Side-chain replacements in a minibinder against an archaeal Roadblock/LAMTOR2 protein

The starting design is a 67-residue minibinder that lays one strand along a strand of its target, a Roadblock/LAMTOR2 domain-containing protein from Archaea. All structures and binding outcomes here are predicted by computer, not measured.

Target sequence: MTATRASLDGILEGLRGTNGVVASTVISRDGIPVASDLPDSVNLEVLALRTAFMQGIGELVMESVEDEEAKTVIIVATQHYILTTPIDERNILVVVLDRSVEVGGMLFDVAETAGTIRRVLEGGS

Starting design: SVEEIPLSEETKRKVEPGLEFVRKMGELVKRLDPSIDIRPRFALYKDPNGKKMYVLIVEITRSDDSN

Structure prediction before any mutation:
């Protein structure tokens, strides 16, 4: 067990302690899971593939906006919100939320979490 | 609290081609499964400290009962 992996697992476990968070995962932009905190009901492989694709679409849409701000995507599905936000050049953070949460309130908390994960991946272990 | 704020007209013009691309993808999806509707929008949020975030919001709905 690497210290980096243990740190990621702890961060994701902390997210689950937030009311309305159903699942979270760190994935590569190719859709390969790096760390996950999922209930058995969530298909990790499907979630990772779909969210990596949608993050790529979001970045394509935002390419014309020459700001360096984070490129977050919200998927509004029937029973969930799915937030994806970049961690770094190679990784994204995916957070699955119950539709009962106020998604606006979660946006900046999720982005801050992505920043914490980025620092861990940069070798802050 | 976090609030959604208006986009500038410049930003609206800049993102419109990307939004149209997503709408066209939604049209193709609907030809395969007419019950699926994909609606994109672009939004700007601001937190209480004044930090701003652009967000692509993609609503995916299914109308199984013709409602």

Binder Leu56, Val58 and Ile60 make backbone hydrogen bonds along target Thr72, Ile74 and Val76. On one flank, the binder's first helix meets the target helix spanning Phe53 to Val65. On the other, binder Val2, Tyr45, Asp47, Lys51 and Met53 gather around target Phe108. Each candidate alters the incumbent, the best design so far. Residues below are the binder's unless marked as the target's.

Candidate 1 takes Lys46 to Glu, Val55 to Ala, Ile57 to Val and Glu59 to Ser, for a predicted gain. Ala55 gives up target Thr72 and Leu107 but, like Val57, stays on target Ile74, while Ser59 largely releases target Val76. Tyr45 now reaches target Ile74, and Met53 target Ala111. Smaller strand side chains may let their neighbors settle closer. All four replacements carry forward.

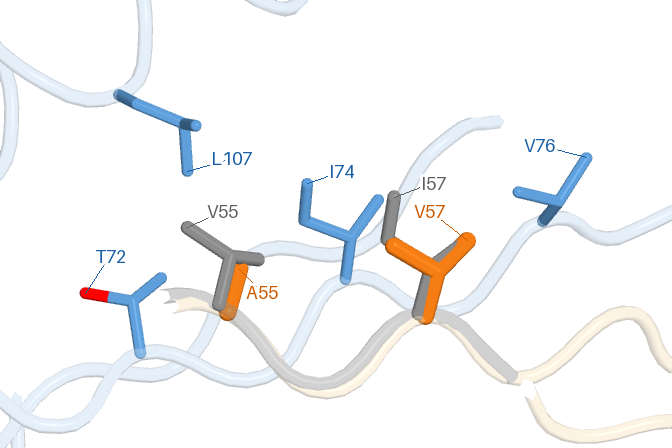
Val55 to Ala and Ile57 to Val near target Thr72, Ile74 and Leu107, with old side chains gray, new ones orange and target residues blue. Throughout, dashed lines are the polar contacts of just the one model drawn; some don't hold up in repeat predictions, and the text doesn't count them.

Candidate 2, with Lys14 to Gln, Val22 to Phe, Leu56 to Ala and Arg62 to Ala, is disfavored by the calculation. Ala56 keeps its backbone bonds but loses leucine's packing against target Ile57, Gly58 and Val61. That probably outweighs Phe22's new contact with target Met54 and Ile57.

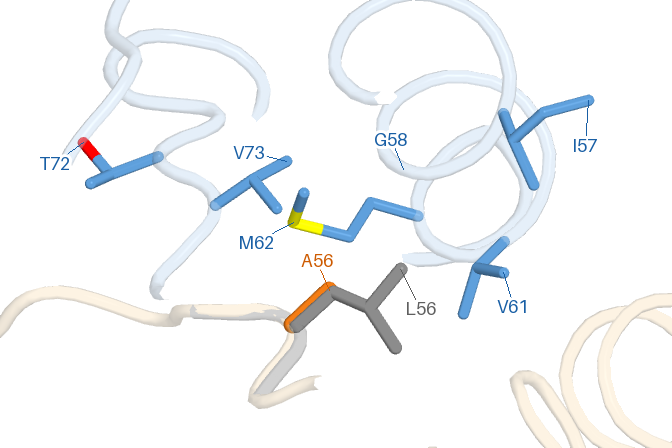
Leu56 to Ala beside target Ile57, Gly58 and Val61.

Candidate 3 combines Leu19 to Phe, Tyr45 to Val, Met53 to Ile and Ser59 to Gly. The predicted loss is large. The model cannot place the binder reliably, so there are no new contacts to read. Shorter, branched side chains at 45 and 53 may fail to cover target Leu107 and Phe108.

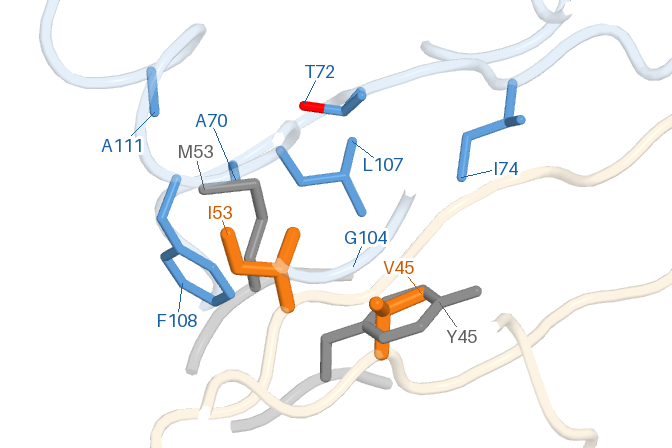
Met53 to Ile and Tyr45 to Val near target Ile74, Leu107 and Phe108.

In candidate 4, Val2 to Met, Met25 to Gly, Asp47 to Leu and Lys52 to Arg have a strongly negative predicted effect. Gly25 has no side chain to offer target Phe53. Met2 and Leu47 still touch target Phe108, but Tyr45 and Lys51 leave it, suggesting that both flanks suffer.

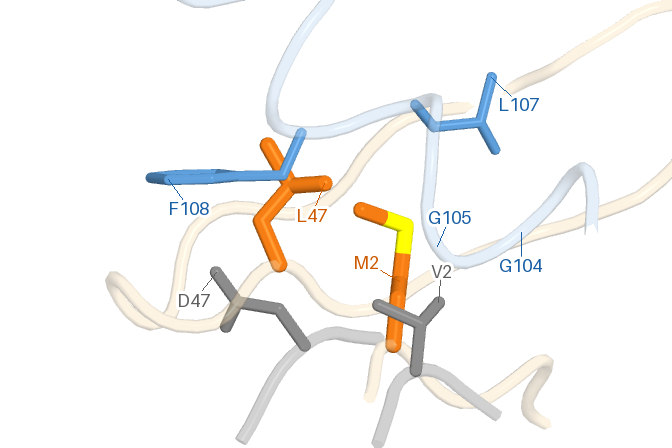
Val2 to Met and Asp47 to Leu beside target Gly104, Leu107 and Phe108.

Candidate 5 takes Lys14 to His, Val15 to Met, Lys52 to Phe and Leu56 to Thr, and is much less likely to bind, by the model. His14 drops the hydrogen bond to target Ser64, and the shorter, polar Thr56 no longer reaches target Ile57, Gly58 or Val61. Met15's contact with target Val65 seems too little to compensate.

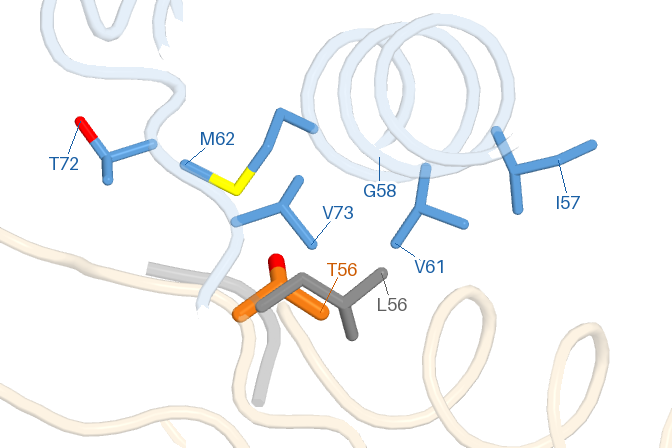
Leu56 to Thr facing target Ile57, Gly58 and Val61.

Candidate 6 brings Lys14 to Met, Gly18 to Leu, Phe42 to Ala and Tyr45 to Met. The calculation strongly disfavors it. Leu18 gains target Leu60 and Val61, but Leu56 loses the latter, perhaps because the added bulk props the helices apart. Met45 misses target Ile74 and Gly104, and the hydrogen bond to target Ser64 goes.

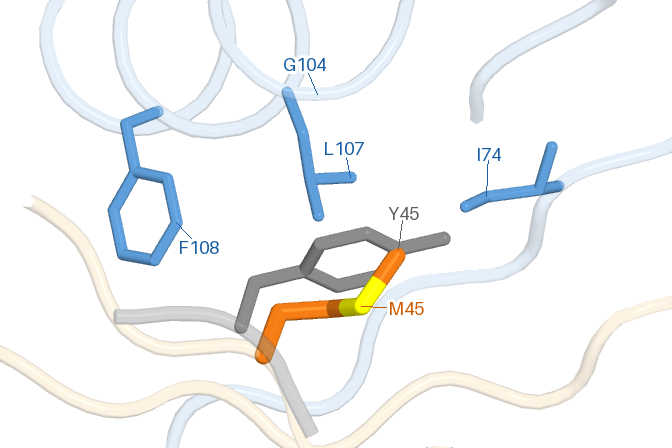
Tyr45 to Met among target Ile74, Gly104, Leu107 and Phe108.

For candidate 7, Gly18 to Leu, Asp47 to Ala, Lys51 to Leu and Ala55 to Arg give a large predicted loss. No dependable complex emerges. One plausible cause is a long, charged arginine where alanine sat against hydrophobic target Ile74.

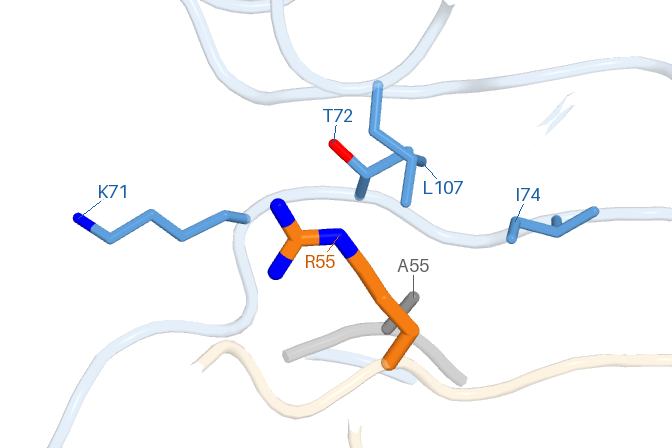
Ala55 to Arg near target Thr72, Ile74 and Leu107.

Candidate 8, with Phe42 to Ala, Glu46 to Arg, Tyr54 to Asn and Ser59 to Ala, leaves predicted binding about level. Removing the two rings costs packing on target Val65 and Asp67, while Asn54 picks up target Met62 and Leu19 target Val61. Neither ring appears essential. The incumbent stays.

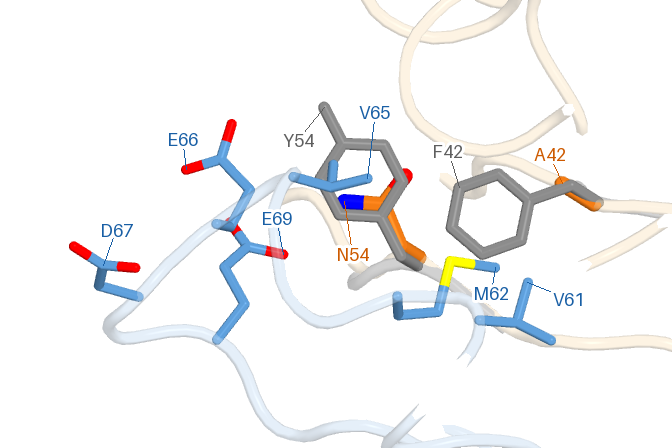
Tyr54 to Asn and Phe42 to Ala beside target Met62, Val65 and Asp67.

Candidate 9 takes Met25 to Ile, Asp47 to Val, Tyr54 to Asn and Asp65 to Gln. The predicted effect is negative. Ile25 leaves target Phe53, and both Val2 and Tyr45 leave target Phe108. Since Asn54 also appears in the neutral candidate 8, these losses are the likelier explanation.

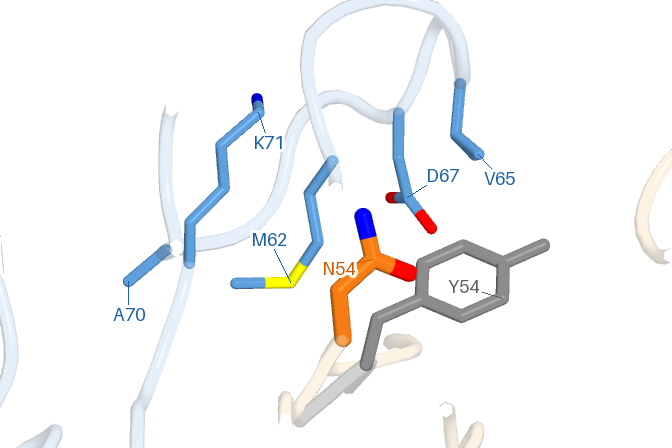
Tyr54 to Asn near target Met62, Val65 and Asp67.

With Leu19 to Val, Val22 to Ser, Asp47 to Ser and Lys51 to Arg, candidate 10 is less likely to bind, by the model. Arg51 adds a salt bridge to target Glu69, but Tyr45 slips off target Phe108. Shrinking residues 19 and 22 barely changes their target contacts, though it might loosen the binder's own core.

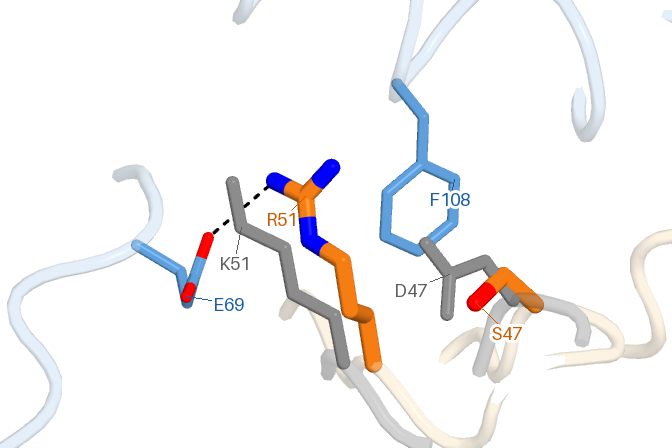
Lys51 to Arg and Asp47 to Ser beside target Glu69 and Phe108.

Candidate 11 joins Leu19 to Phe, Phe42 to His, Tyr54 to Phe and Asp65 to Gly, and is heavily disfavored by the calculation. Its placement is too uncertain for contacts to explain why. It shares Phe19 with the similarly unplaced candidate 3, hinting that a ring fits poorly there.

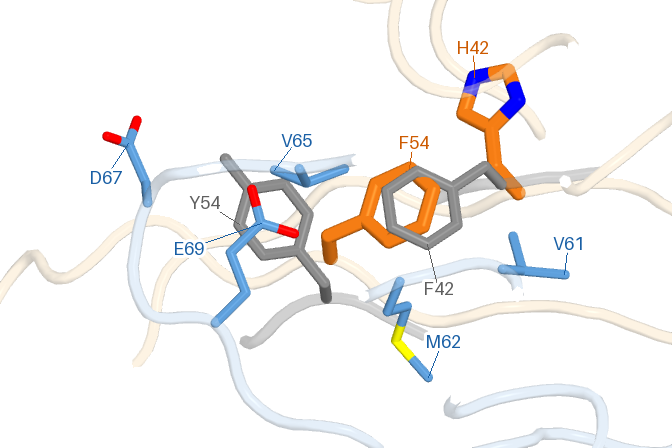
Tyr54 to Phe and Phe42 to His near target Met62, Val65 and Asp67.

In candidate 12, Val2 to Gln, Lys14 to Leu, Leu56 to Phe and Val58 to Asn produce a large predicted loss. The contacts do not account for it, as they persist and Phe56 even adds target Val73. Crowding by the ring, or burial of polar Asn58 against target Met54, could be responsible.

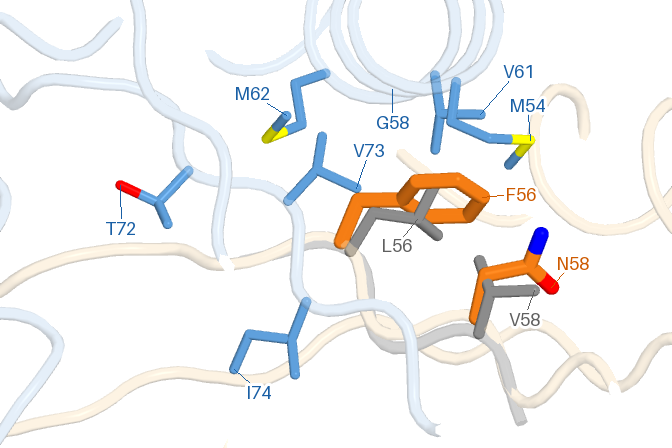
Leu56 to Phe and Val58 to Asn among target Met54, Val61, Val73 and Ile74.

Candidate 13 takes Thr11 to Val, Phe42 to Leu, Asp47 to Asn and Tyr54 to Lys, and is more likely to bind, by the model. Lys54 keeps tyrosine's packing on target Val65 and adds salt bridges to target Asp67 and Glu69, plus a backbone hydrogen bond to the latter. Val11 and Val15 close onto target Val65, while Leu42 retains target Met62 and Asn47 target Phe108. Charge pairing and closer helix packing may both contribute. All four replacements enter the incumbent.

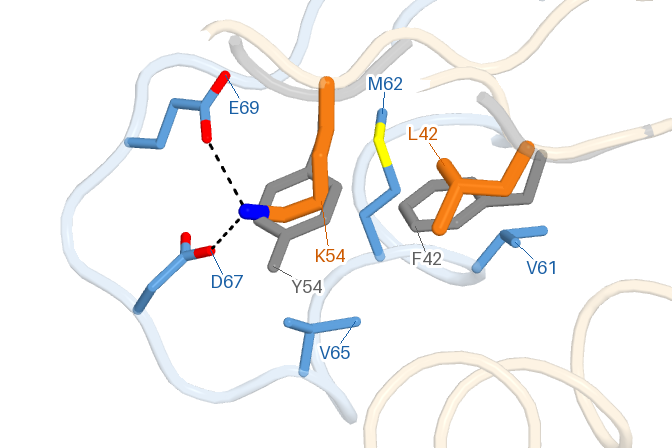
Tyr54 to Lys and Phe42 to Leu beside target Met62, Val65, Asp67 and Glu69.

Candidate 14 carries Val22 to Ala, Glu46 to Arg, Lys52 to Val and Lys54 to Val, for a predicted loss. Val54 touches target Met62 and Asp67 but cannot form salt bridges, and Val11 and Val15 leave target Val65. This appears to undo what the incumbent has just acquired.

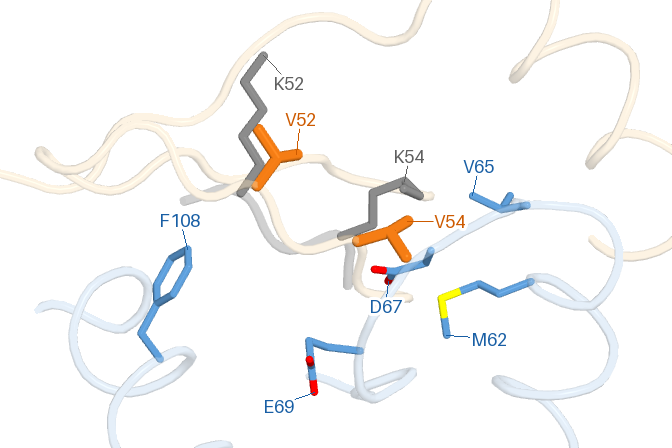
Lys54 to Val and Lys52 to Val near target Val65, Asp67 and Glu69.

Candidate 15 combines Val2 to Ile, Tyr45 to Lys, Glu46 to Met and Ala55 to Glu. The predicted effect is strongly negative, with no trustworthy bound arrangement. In the incumbent, positions 45 and 55 both rest on target Ile74 and Leu107, a nonpolar patch where charges would probably be costly to bury.

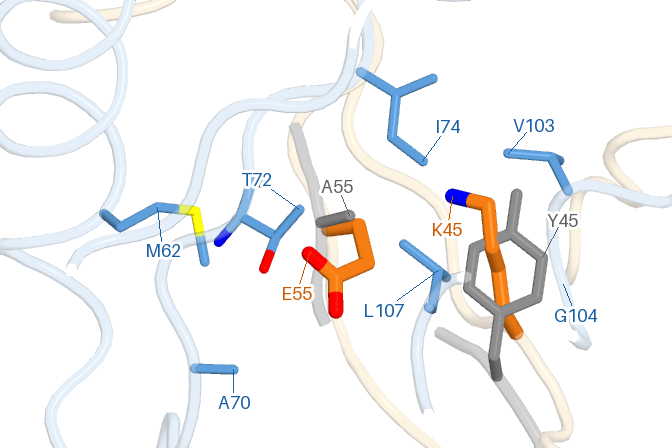
Tyr45 to Lys and Ala55 to Glu among target Thr72, Ile74 and Leu107.

With Val2 to Phe, Leu42 to Ile, Lys54 to Gly and Ala55 to Ile, candidate 16 is far less likely to bind, by the model. Gly54 forms a backbone bond with target Thr72 but forfeits the salt bridges, and Val11 and Val15 again lose target Val65. Ile55 reaches only the residues alanine already touches, so its bulk may simply crowd the interface.

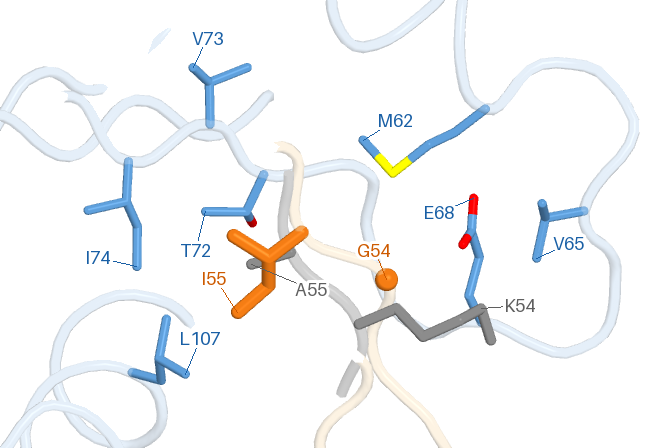
Lys54 to Gly and Ala55 to Ile near target Val65, Thr72, Ile74 and Leu107.

Candidate 17 takes Leu19 to Ile, Lys52 to Glu, Met53 to Phe and Lys54 to Gly. The calculation disfavors it by a wide margin. The salt bridges disappear, and Phe53 keeps target Leu107 but not target Phe108 or Ala111. A rigid ring may follow this surface less well than flexible methionine.

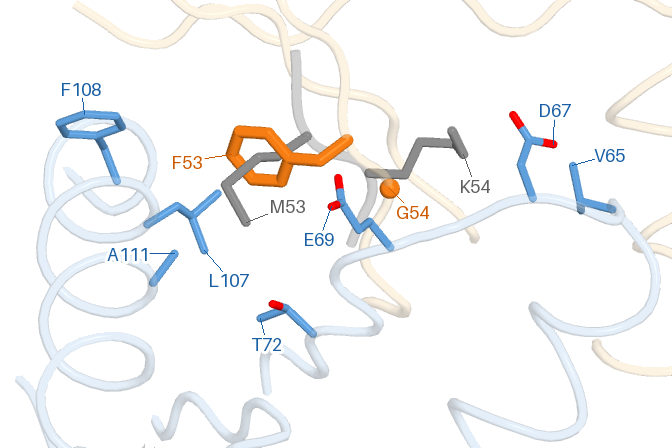
Lys54 to Gly and Met53 to Phe beside target Asp67, Glu69, Leu107 and Phe108.

In candidate 18, Gly18 to Val, Ala55 to Phe, Ser59 to Ile and Ile60 to Tyr bring a large predicted loss. Phe55 finds no lasting contact, Tyr60 lacks the backbone bond to target Val76, and Tyr45 leaves target Ile74. Val18 gains helix contacts, but Lys14 loses its hydrogen bond to target Ser64. The added bulk seems to shift the binder.

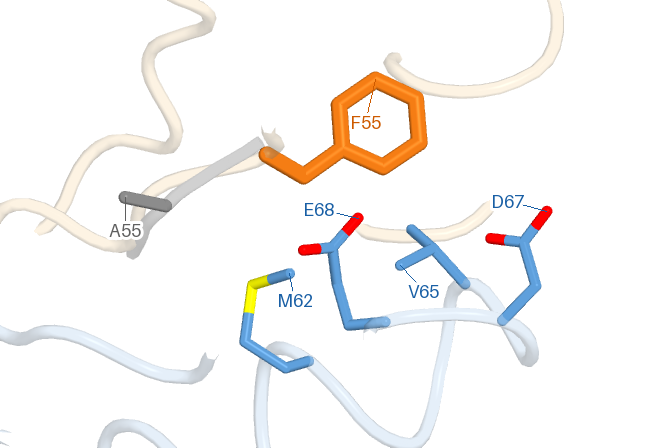
Ala55 to Phe near target Met62, Val65 and Asp67, with the old binder overlaid on the new pose.

The best design overall is candidate 13, which includes the replacements of candidate 1. It shows a large predicted gain over the start, and its interface is modelled with confidence.

Final design: SVEEIPLSEEVKRKVEPGLEFVRKMGELVKRLDPSIDIRPRLALYENPNGKKMKALVVSITRSDDSN

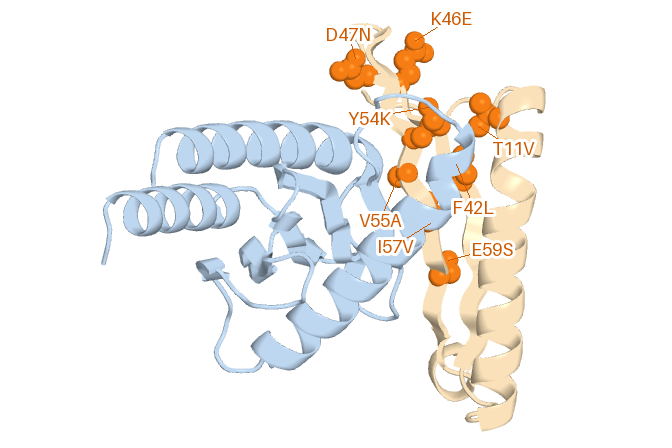
The whole final complex, with the target pale blue, the binder pale orange and side chains that differ from the start as orange spheres.

The predictions favor a binder that pairs its backbone with target Thr72, Ile74 and Val76 through Leu56, Val58 and Ile60, all with aliphatic side chains. Around target Ile74, Leu107 and Phe108, they favor small Ala55 and Val57 alongside aromatic Tyr45, flexible Met53 and compact Val2. Along the target helix from Phe53 to Val65, they favor nonpolar residues at 11, 15, 21, 25 and 42, with Lys14 hydrogen bonding to target Ser64. At 54, they favor a positive charge within reach of target Asp67 and Glu69.

The calculation disfavors candidates with bulk at 18 or 55, a ring at 19, charge at 45 or 55, smaller or aromatic residues at 56, or loss of Met25 or Lys54. Because the replacements always come in groups, each of these single-position preferences remains an inference.